# Minibinder replacements at the surface of a DNA repair methyltransferase

The target was a bacterial methylated-DNA--[protein]-cysteine S-methyltransferase.

Target sequence: MAEIQARLLQIAHTIEANADETLSLEQLAKQAAVSPYYLQRKFREMFGISPREYQNAIRIQRMKQLLRQGDTVSGAIYAVGFGSGSRVYEQVNQKIGMTPSDYRSGGQDMHIAFAVRETVFGLLIMAATERGVCFVHFGESIASLIQALHTEFPNALLDPTPDAVSAELDLWIEALELYLASRGPRPDLPLHLRGTAFQVSVWKFLMSIKEGQTMSYKQVAEGIGSPKSYRAVANACGANHIAVLIPCHRVLRGDGQRGGYRWGEERKVRLLEKENPRKIT

Starting binder sequence: MKEDDFDEEFRREIIEDFVEILEILEERGASREEIQALLHLFYRYVGDDSDEARELLDRFRELLRRYRQ

Co-folded model of the target and the binder:
């Protein structure tokens, strides 16, 4: 009992002395000669927070001191060790600070919160308004994803915290990430659909296509009451900006070919395989 | 002493640090980009799970809104 308390104090001192460096739970546990699970539980019992939370609190306190001394926010973030986390912040800064005209007009029309997450299907951005999710794209880099968001909403204030949805965007994108990894249920998220009446009718109909099922463009056209409109249905699928949650990957050509997918045919194939991995006739 | 009491007190201390950081940036006239970077950091490490956190998020949003001038 007293020996474990002494070890936990040594771990706290190690965190304090090396707060600006990456300190894994495994490394700290090895120093304490205990399992990572045991360290985290006992550290939390003694200090009220995890070792990672402890390190982050020290980093925040030091960032405050650097800012008091006149350092820039970016410099302070880097100096205290938030460097890998600050890559997202640097990308956001570059996009938002582009022109005075964008700054002036964008803040009036719409507030869009966004988050970026690595998924098993690649990088994913999710953006939301007060009314719900309005943008989900896969992409190759954080910069390209934020550029795609800015291109779709050039006059919006891009904000990493959602006002109208109680700032739960990080939880929403995490739920989607877990779903994509087959480690959680499909999240039921509010959507803010922006399109023509025809596009919205198509997208709402697509959400009725169950996981593991597919439809042809013709079947979708029939389902929305416009049976001759299959080319317009295909165009509406291509105009979808909300990947996965509006399941346009579940719509195929009538000849059995998969058709295109805004975020790449390979992703479409992988999504379909995830949803119906070994269908046997 | 319960773990919940420590966790709540510690989160409140972090929120206070962010309040002080925001006050420093307001006094010196920090850029819109600096305020947004801080907002994102606050959301990632604190979130909105208390009245104090939500009040601070509202201050960030109000400040960002003013920068359209």
């Amino acid at each position: 009992m007293a020996e474990i308390q002494a070890r936990l104090l040594q771990i706290a001192h190690t965190i304090e002395a090396n707060a600006d460096e990456t300190l894994s739970l495994e490394q700290l546990a090895k120093q304490a000669a205990v399992s990572p699970y045991y360290l985290q539980r006992k550290f939390r019992e003694m200090f009220g927070i995890s070792p990672r939370e402890y390190q982050n609190a020290i980093r925040i306190q030091r960032m405050k001191q650097l800012l008091r001394q006149g350092d820039t926010v970016s410099g302070a973030i880097y100096a205290v060790g938030f460097g890998s986390g600050s890559r997202v912040y640097e990308q956001v800064n570059q996009k938002i600070g582009m022109t005075p005209s964008d700054y002036r007009s964008g803040g009036q029309d719409m507030h869009i919160a966004f988050a970026v997450r690595e998924t098993v299907f690649g990088l994913l951005i999710m953006a939301a308004t007060e009314r719900g999710v309005c943008f989900v794209h896969f992409g190759e880099s954080i910069a390209s994803l934020i550029q795609a968001l800015h291109t779709e909403f050039p006059n919006a204030l891009l904000d990493p915290t959602p006002d109208a949805v109680s700032a739960e965007l990080d939880l929403w994108i995490e739920a989607l990430e877990l779903y994509l990894a087959s480690r959680g249920p499909r999240p039921d998220l509010p959507l803010h659909l922006r399109g023509t009446a025809f596009q919205v009718s198509v997208w709402k109909f697509l959400m009725s296509i169950k996981e593991g099922q597919t439809m042809s463009y013709k079947q979708v056209a029939e389902g929305i009451g416009s049976p001759k409109s299959y080319r317009a249905v295909a165009n509406a699928c291509g105009a979808n900006h909300i990947a996965v949650l509006i399941p346009c990957h579940r719509v195929l050509r009538g000849d059995g070919q998969r058709g295109g997918y805004r975020w790449g045919e390979e992703r479409k194939v992988r999504l379909l395989e995830k949803e119906n991995p070994r269908k046997i006739t | 002493m319960k773990e919940d009491d420590f966790d709540e007190e510690f989160r409140r201390e972090i929120i206070e640090d962010f309040v002080e950081i925001l006050e420093i940036l307001e006094e010196r006239g920090a850029s819109r980009e600096e305020i947004q970077a801080l907002l994102h950091l606050f959301y990632r490490y604190v979130g909105d799970d208390s009245d104090e956190a939500r009040e601070l998020l509202d201050r960030f949003r109000e400040l960002l809104r003013r920068y359209r001038q």

All structures and binding outcomes described here were predicted by computation, and none was measured.

## Binder helices 1 and 2 and their periphery

In trial 1, I21Y+L39A was predicted to impair binding severely relative to the starting design. Binder I21, in helix 1, had rested against target K64 and L67, whereas binder L39, in helix 2, had made no persistent contact. The variant could not be placed reliably on the target. Tyrosine may have been too bulky for position 21, although losing the leucine could also have weakened the binder's own fold.

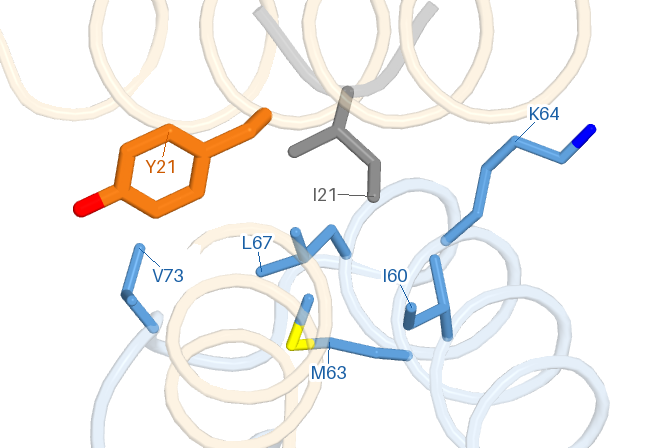
I21Y is overlaid near target K64 and L67, with the old side chain in gray, the new one in orange and target residues in blue. Each close-up shows one of several predicted models, with close polar atoms joined by dashes; a bond that most other predictions lack is treated as absent in the text.

In trial 2, L25W+R32H was computed to be highly unfavorable. Binder L25 had lain against target V73, while binder R32 had lacked a stable partner. Again, no dependable binding mode emerged. A large indole may not fit where leucine met the small valine, but the two replacements were not tested separately.

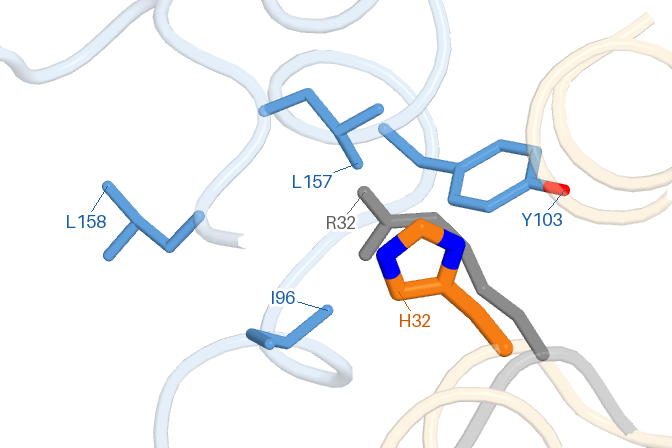
R32H is shown in an overlay of the two designs, with target I96, Y103, L157 and L158.

Trial 3, D48E+Y67F, was predicted to be neutral. Binder loop residue D48 had only grazed target A167, and glutamate held no lasting contact. Neither aromatic residue at binder position 67, in helix 3, engaged the target. The pose moved, but these conservative, peripheral replacements offered no evident advantage, and the starting design remained the current lead.

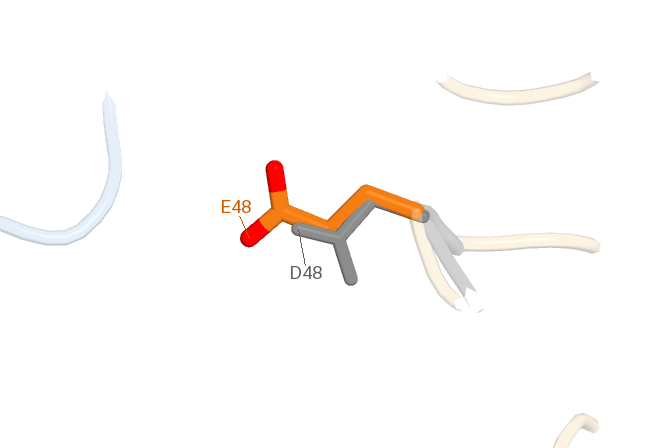
D48E is shown in an overlay, with no target residue close enough to be drawn.

## Binder position 20 and target K64 and R68

With E20Q+E33Y in trial 4, predicted binding was stronger, and the variant became the current lead. Binder E20 had formed salt bridges with target K64 and R68, which glutamine exchanged for hydrogen bonds. In helix 2, binder E33 had been unengaged, whereas tyrosine settled against target W172 and P190, both ring-shaped partners suited to an aromatic side chain. As the pose shifted, binder R32 paired with target D188, and binder H40 reached target L171 and E174. The new helix 2 contacts plausibly contributed, though neither replacement was isolated.

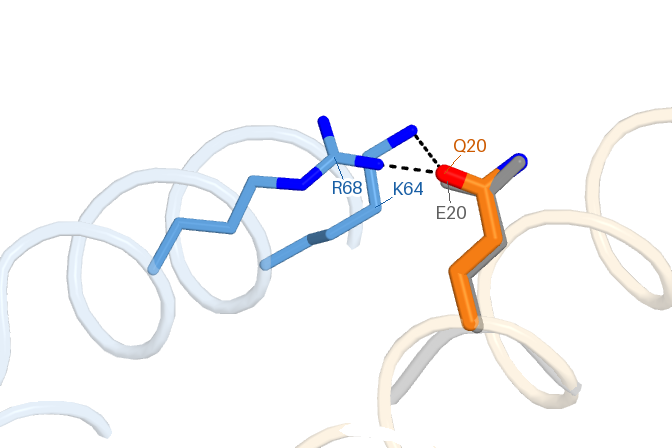
E20Q is shown in an overlay beside target K64 and R68.

Trial 5 introduced E13L+Q20E, which was comparable to the current lead by the score and was not retained. Binder position 13 stayed clear of the target with either side chain. Restoring binder E20 recovered the salt bridges to target K64 and R68. This basic pair thus appeared to accept either an acid or an amide, pointing indirectly to E33Y as the useful part of the previous trial.

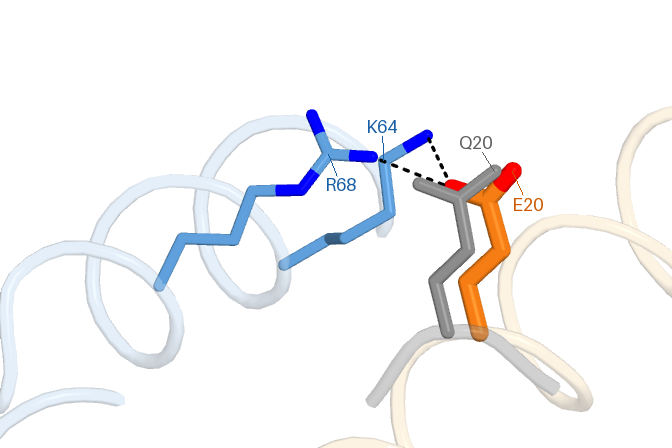
Q20E is shown beside target K64 and R68.

In trial 6, D7S+Q20E+Y45F was predicted to be beneficial, and all three replacements were carried forward. Binder loop position 7 only brushed target R44 and G48 before and after, and binder E20 regained its salt bridges. Binder F45 kept the tyrosine's contacts with target N56 and F82 and added target I60, suggesting that a ring without the hydroxyl suited this largely nonpolar patch. Binder Q36, A37 and L38 also picked up target L189, E168 and M63, respectively. The gain could not be assigned to any single replacement.

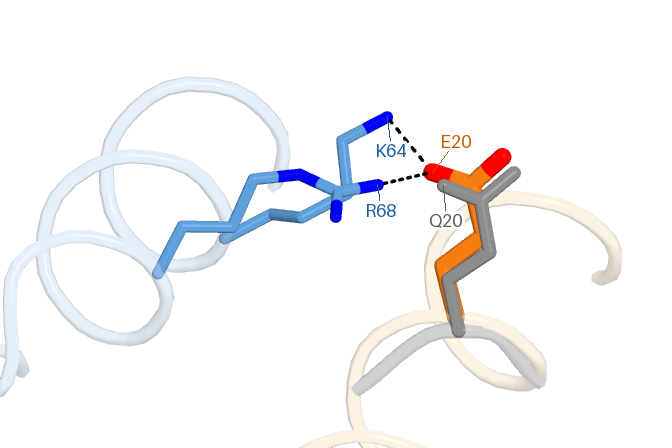
Q20E is shown with the target side chains K64 and R68.

## The N-terminal loop and the charged residues of helix 2

E3A+E34K, in trial 7, was computed to be neutral and was set aside. Binder E3 had leaned on target R44, whereas alanine merely skimmed target E45. Lysine at binder position 34 preserved contact with target V73 and replaced a backbone hydrogen bond to target E168 with a salt bridge. Other contacts came and went, including those just gained by binder Q36 and A37, so the new charge pair may have been offset.

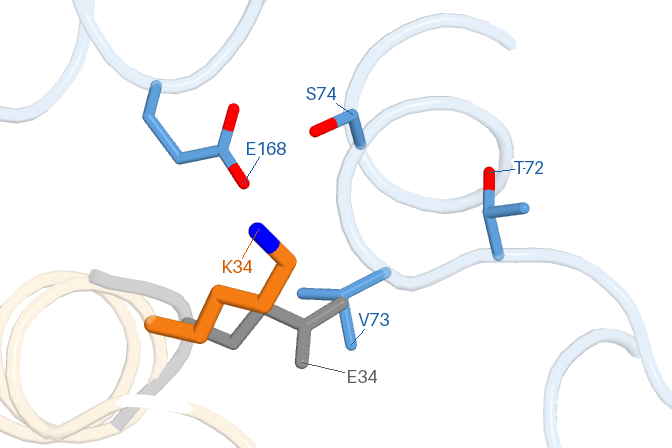
E34K is shown among target T72, V73, S74 and E168.

Trial 8, E3K+R44H, was far inferior to the current lead by the score. Lysine at binder position 3 scarcely reached target R44, a residue of like charge. Binder R44 had formed a salt bridge with target E174, whereas the shorter, mostly uncharged histidine lay against target Q91. In the shifted pose, binder Y33 lost target W172, and binder Q36 lost target D188 and L189. Because E3A had appeared tolerable, the broken salt bridge was a likely cause, although repulsion from the new lysine could not be excluded.

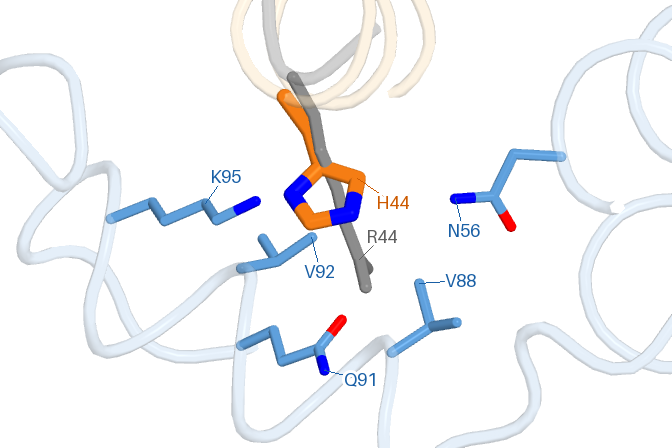
R44H is shown in an overlay with target N56, V88, Q91, V92 and K95.

In trial 9, L25M+R32K was predicted to be deleterious and was discarded. Methionine at binder position 25 still met target V73, but lysine at binder position 32 failed to keep the arginine's contact with target P190. The pose moved, separating binder I24 from target R68 and bringing binder R44 near the like-charged target R52. Arginine's flat guanidinium group may have suited the proline better, though the methionine could also have disturbed helix packing.

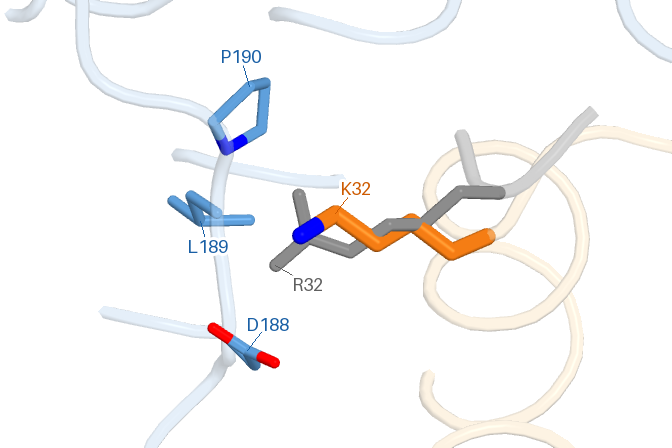
R32K is shown near target D188, L189 and P190.

## The binder helices along target V73, I77 and F82

Trial 10, E13L+A37K, was predicted to improve binding and supplied the new current lead. Leucine gave the previously unengaged binder position 13 a faint contact with target I49 and A57. Binder A37 had sat against target E168, whereas lysine lightly touched target V73 and S74. The binder adopted a different pose, and these marginal contacts did not account for the gain.

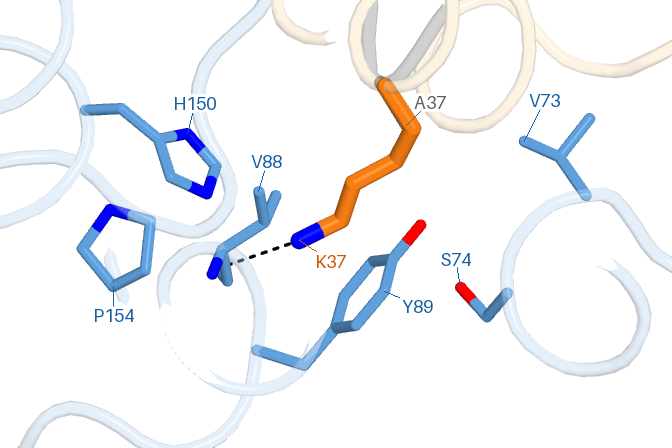
A37K is shown in an overlay with target residues including V73, S74, V88 and Y89.

With E34D+F45L in trial 11, predicted binding was essentially unchanged, and the current lead was kept. Binder D34 still touched target V73 but lacked the glutamate's hydrogen bond to its backbone. Binder L45 met target N56, I60 and F82 just as phenylalanine had, suggesting that this patch called for hydrophobic bulk more than aromaticity.

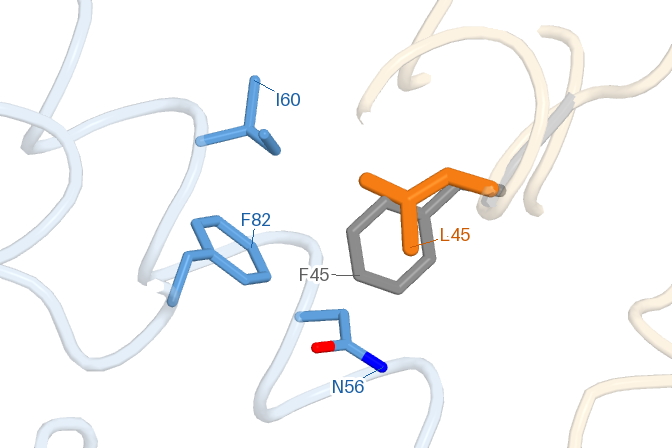
F45L is shown in an overlay against target N56, I60 and F82.

In trial 12, E16G+Y67K was computed to be favorable, and both replacements were kept. Neither binder position contacted the target consistently, before or after. The pose adjusted so that binder F6 lay against target R52 and binder D17 against target K64. Any benefit was presumably indirect, since glycine ordinarily destabilizes a helix and the local contacts offered no explanation.

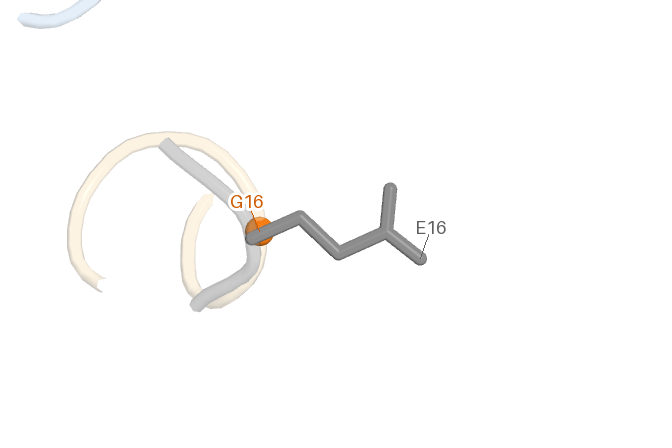
E16G is shown in an overlay, without any target residue near enough to be drawn.

Trial 13, K37M+L38V, was superior by the score and became the current lead. Binder K37 had by then come to rest on target V73, with a hydrogen bond to target S74. Methionine gave up that bond but spanned target V73, I77 and E168, as might suit a flexible, nonpolar side chain. Binder V38 made firmer contact with target V73 than leucine had. In the shifted pose, binder R32, Y33 and H40 gained target D188, P190 and A175, respectively. Together, the replacements seemed to seat helix 2 more closely.

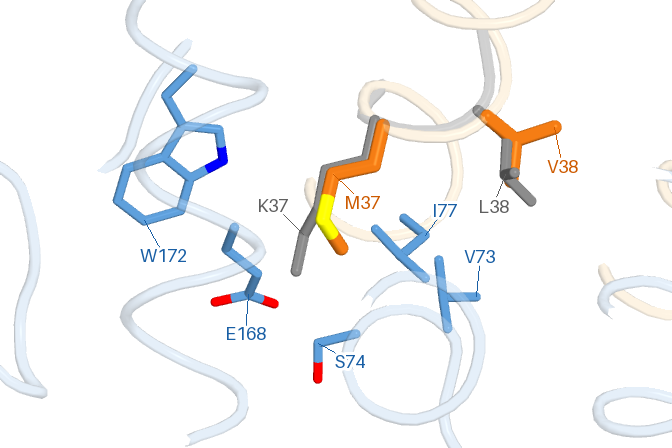
K37M and L38V are shown in an overlay with target V73, S74, I77, E168 and W172.

## Contacts around target R52, E174 and P190

M1D+F6Y, in trial 14, was predicted to be neutral and was not adopted. Aspartate abolished the slight contacts of binder M1 with target R52 and R183. Binder Y6 retained the phenylalanine's contacts with target R52 and E53 and added a hydrogen bond to target N56. Binder D4 also paired with target R183. These polar gains may have been worth little at a loop likely to be exposed to solvent.

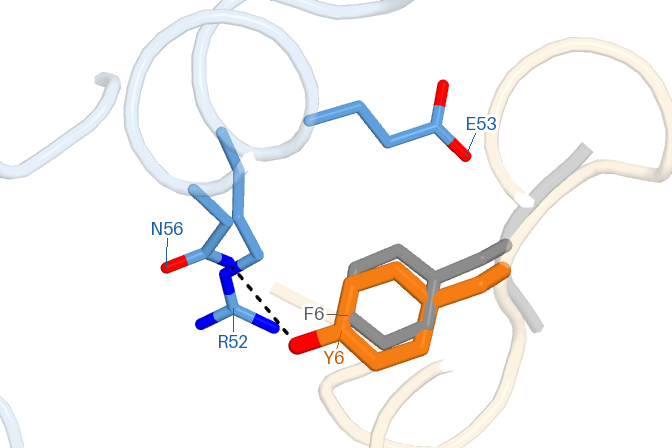
F6Y is shown beside target R52, E53 and N56.

In trial 15, L41W+Y43K+R44Y left predicted binding much weaker. Binder L41 had fitted among target M63, I77, F82 and L171, but tryptophan kept only I77 and F82. Lysine at binder position 43 lost the tyrosine's contact with target P185. Binder Y44 hydrogen-bonded to target R52, abandoning the arginine's salt bridge with target E174. The pose shifted, and binder R32, Y33 and M37 also lost contacts. Crowding at position 41 and the missing charge at position 44 were both plausible causes.

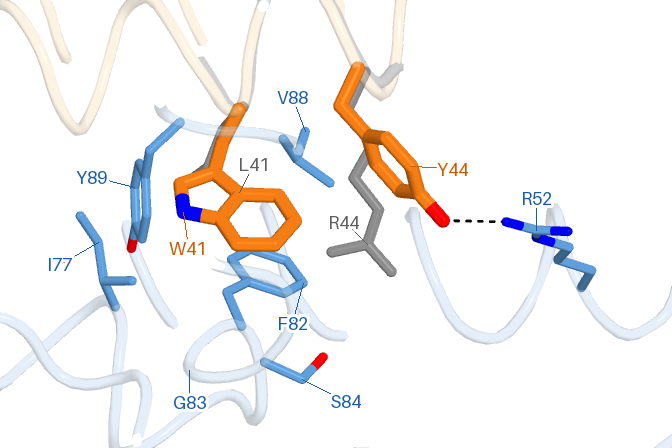
L41W and R44Y are shown in an overlay with target residues including R52, I77 and F82.

Trial 16, K2E+Y33F, was computed to be neither favorable nor unfavorable and was not retained. Glutamate removed the like-charge pairing of binder K2 with target R183 but hardly touched that residue. Binder F33 contacted target P190 more weakly than tyrosine had. Binder E3 gained a salt bridge to target R52, while binder M37 and R44 stopped packing against target E168 and E174, so gains and losses may have balanced.

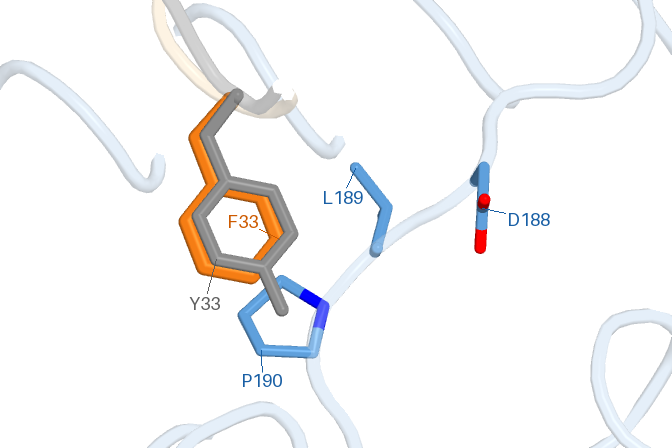
Y33F is shown near target D188, L189 and P190.

## The interface as a whole

The best design came from trial 13. It carried D7S+E13L+E16G+E33Y+A37M+L38V+Y45F+Y67K, had a confidently modelled interface and was far superior to the starting design by the score.

Final binder sequence: MKEDDFSEEFRRLIIGDFVEILEILEERGASRYEIQMVLHLFYRFVGDDSDEARELLDRFRELLRRKRQ

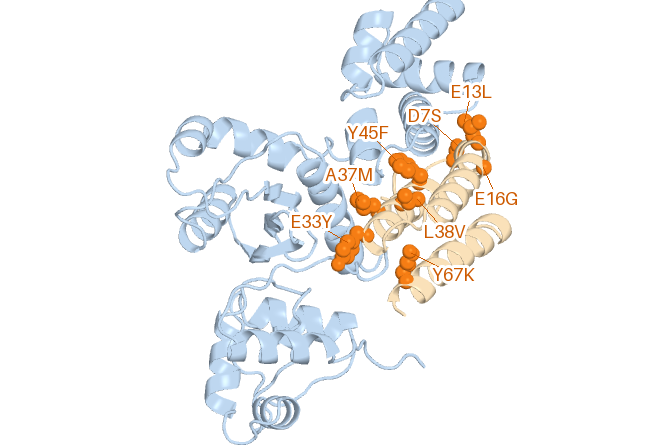
The final complex is shown with the target in pale blue, the binder in pale orange and the side chains that differ from the start as orange spheres.

The predictions favored a hydrophobic center on binder helix 2: methionine at 37 and valine at 38 against target V73, leucine at 41 among target M63, I77, F82 and L171, and phenylalanine or leucine at 45 over target I60 and F82. In helix 1, binder F10, I14, F18, I21 and I24 covered the target helix from A57 to R68, although of these only I21 was varied.

Around this center, the favored designs placed acidic binder residues 17 and 20 opposite target K64, with position 20 also reaching target R68 and tolerating glutamine. Binder arginines at 32 and 44 faced target D188 and E174, and an aromatic ring at binder position 33 met target P190.

The predictions disfavored variants that put large aromatics at binder positions 21, 25 or 41, or that removed either of those arginines, though each such replacement was tested only alongside others. Extra polar contacts from the binder's N-terminal loop brought no clear predicted benefit.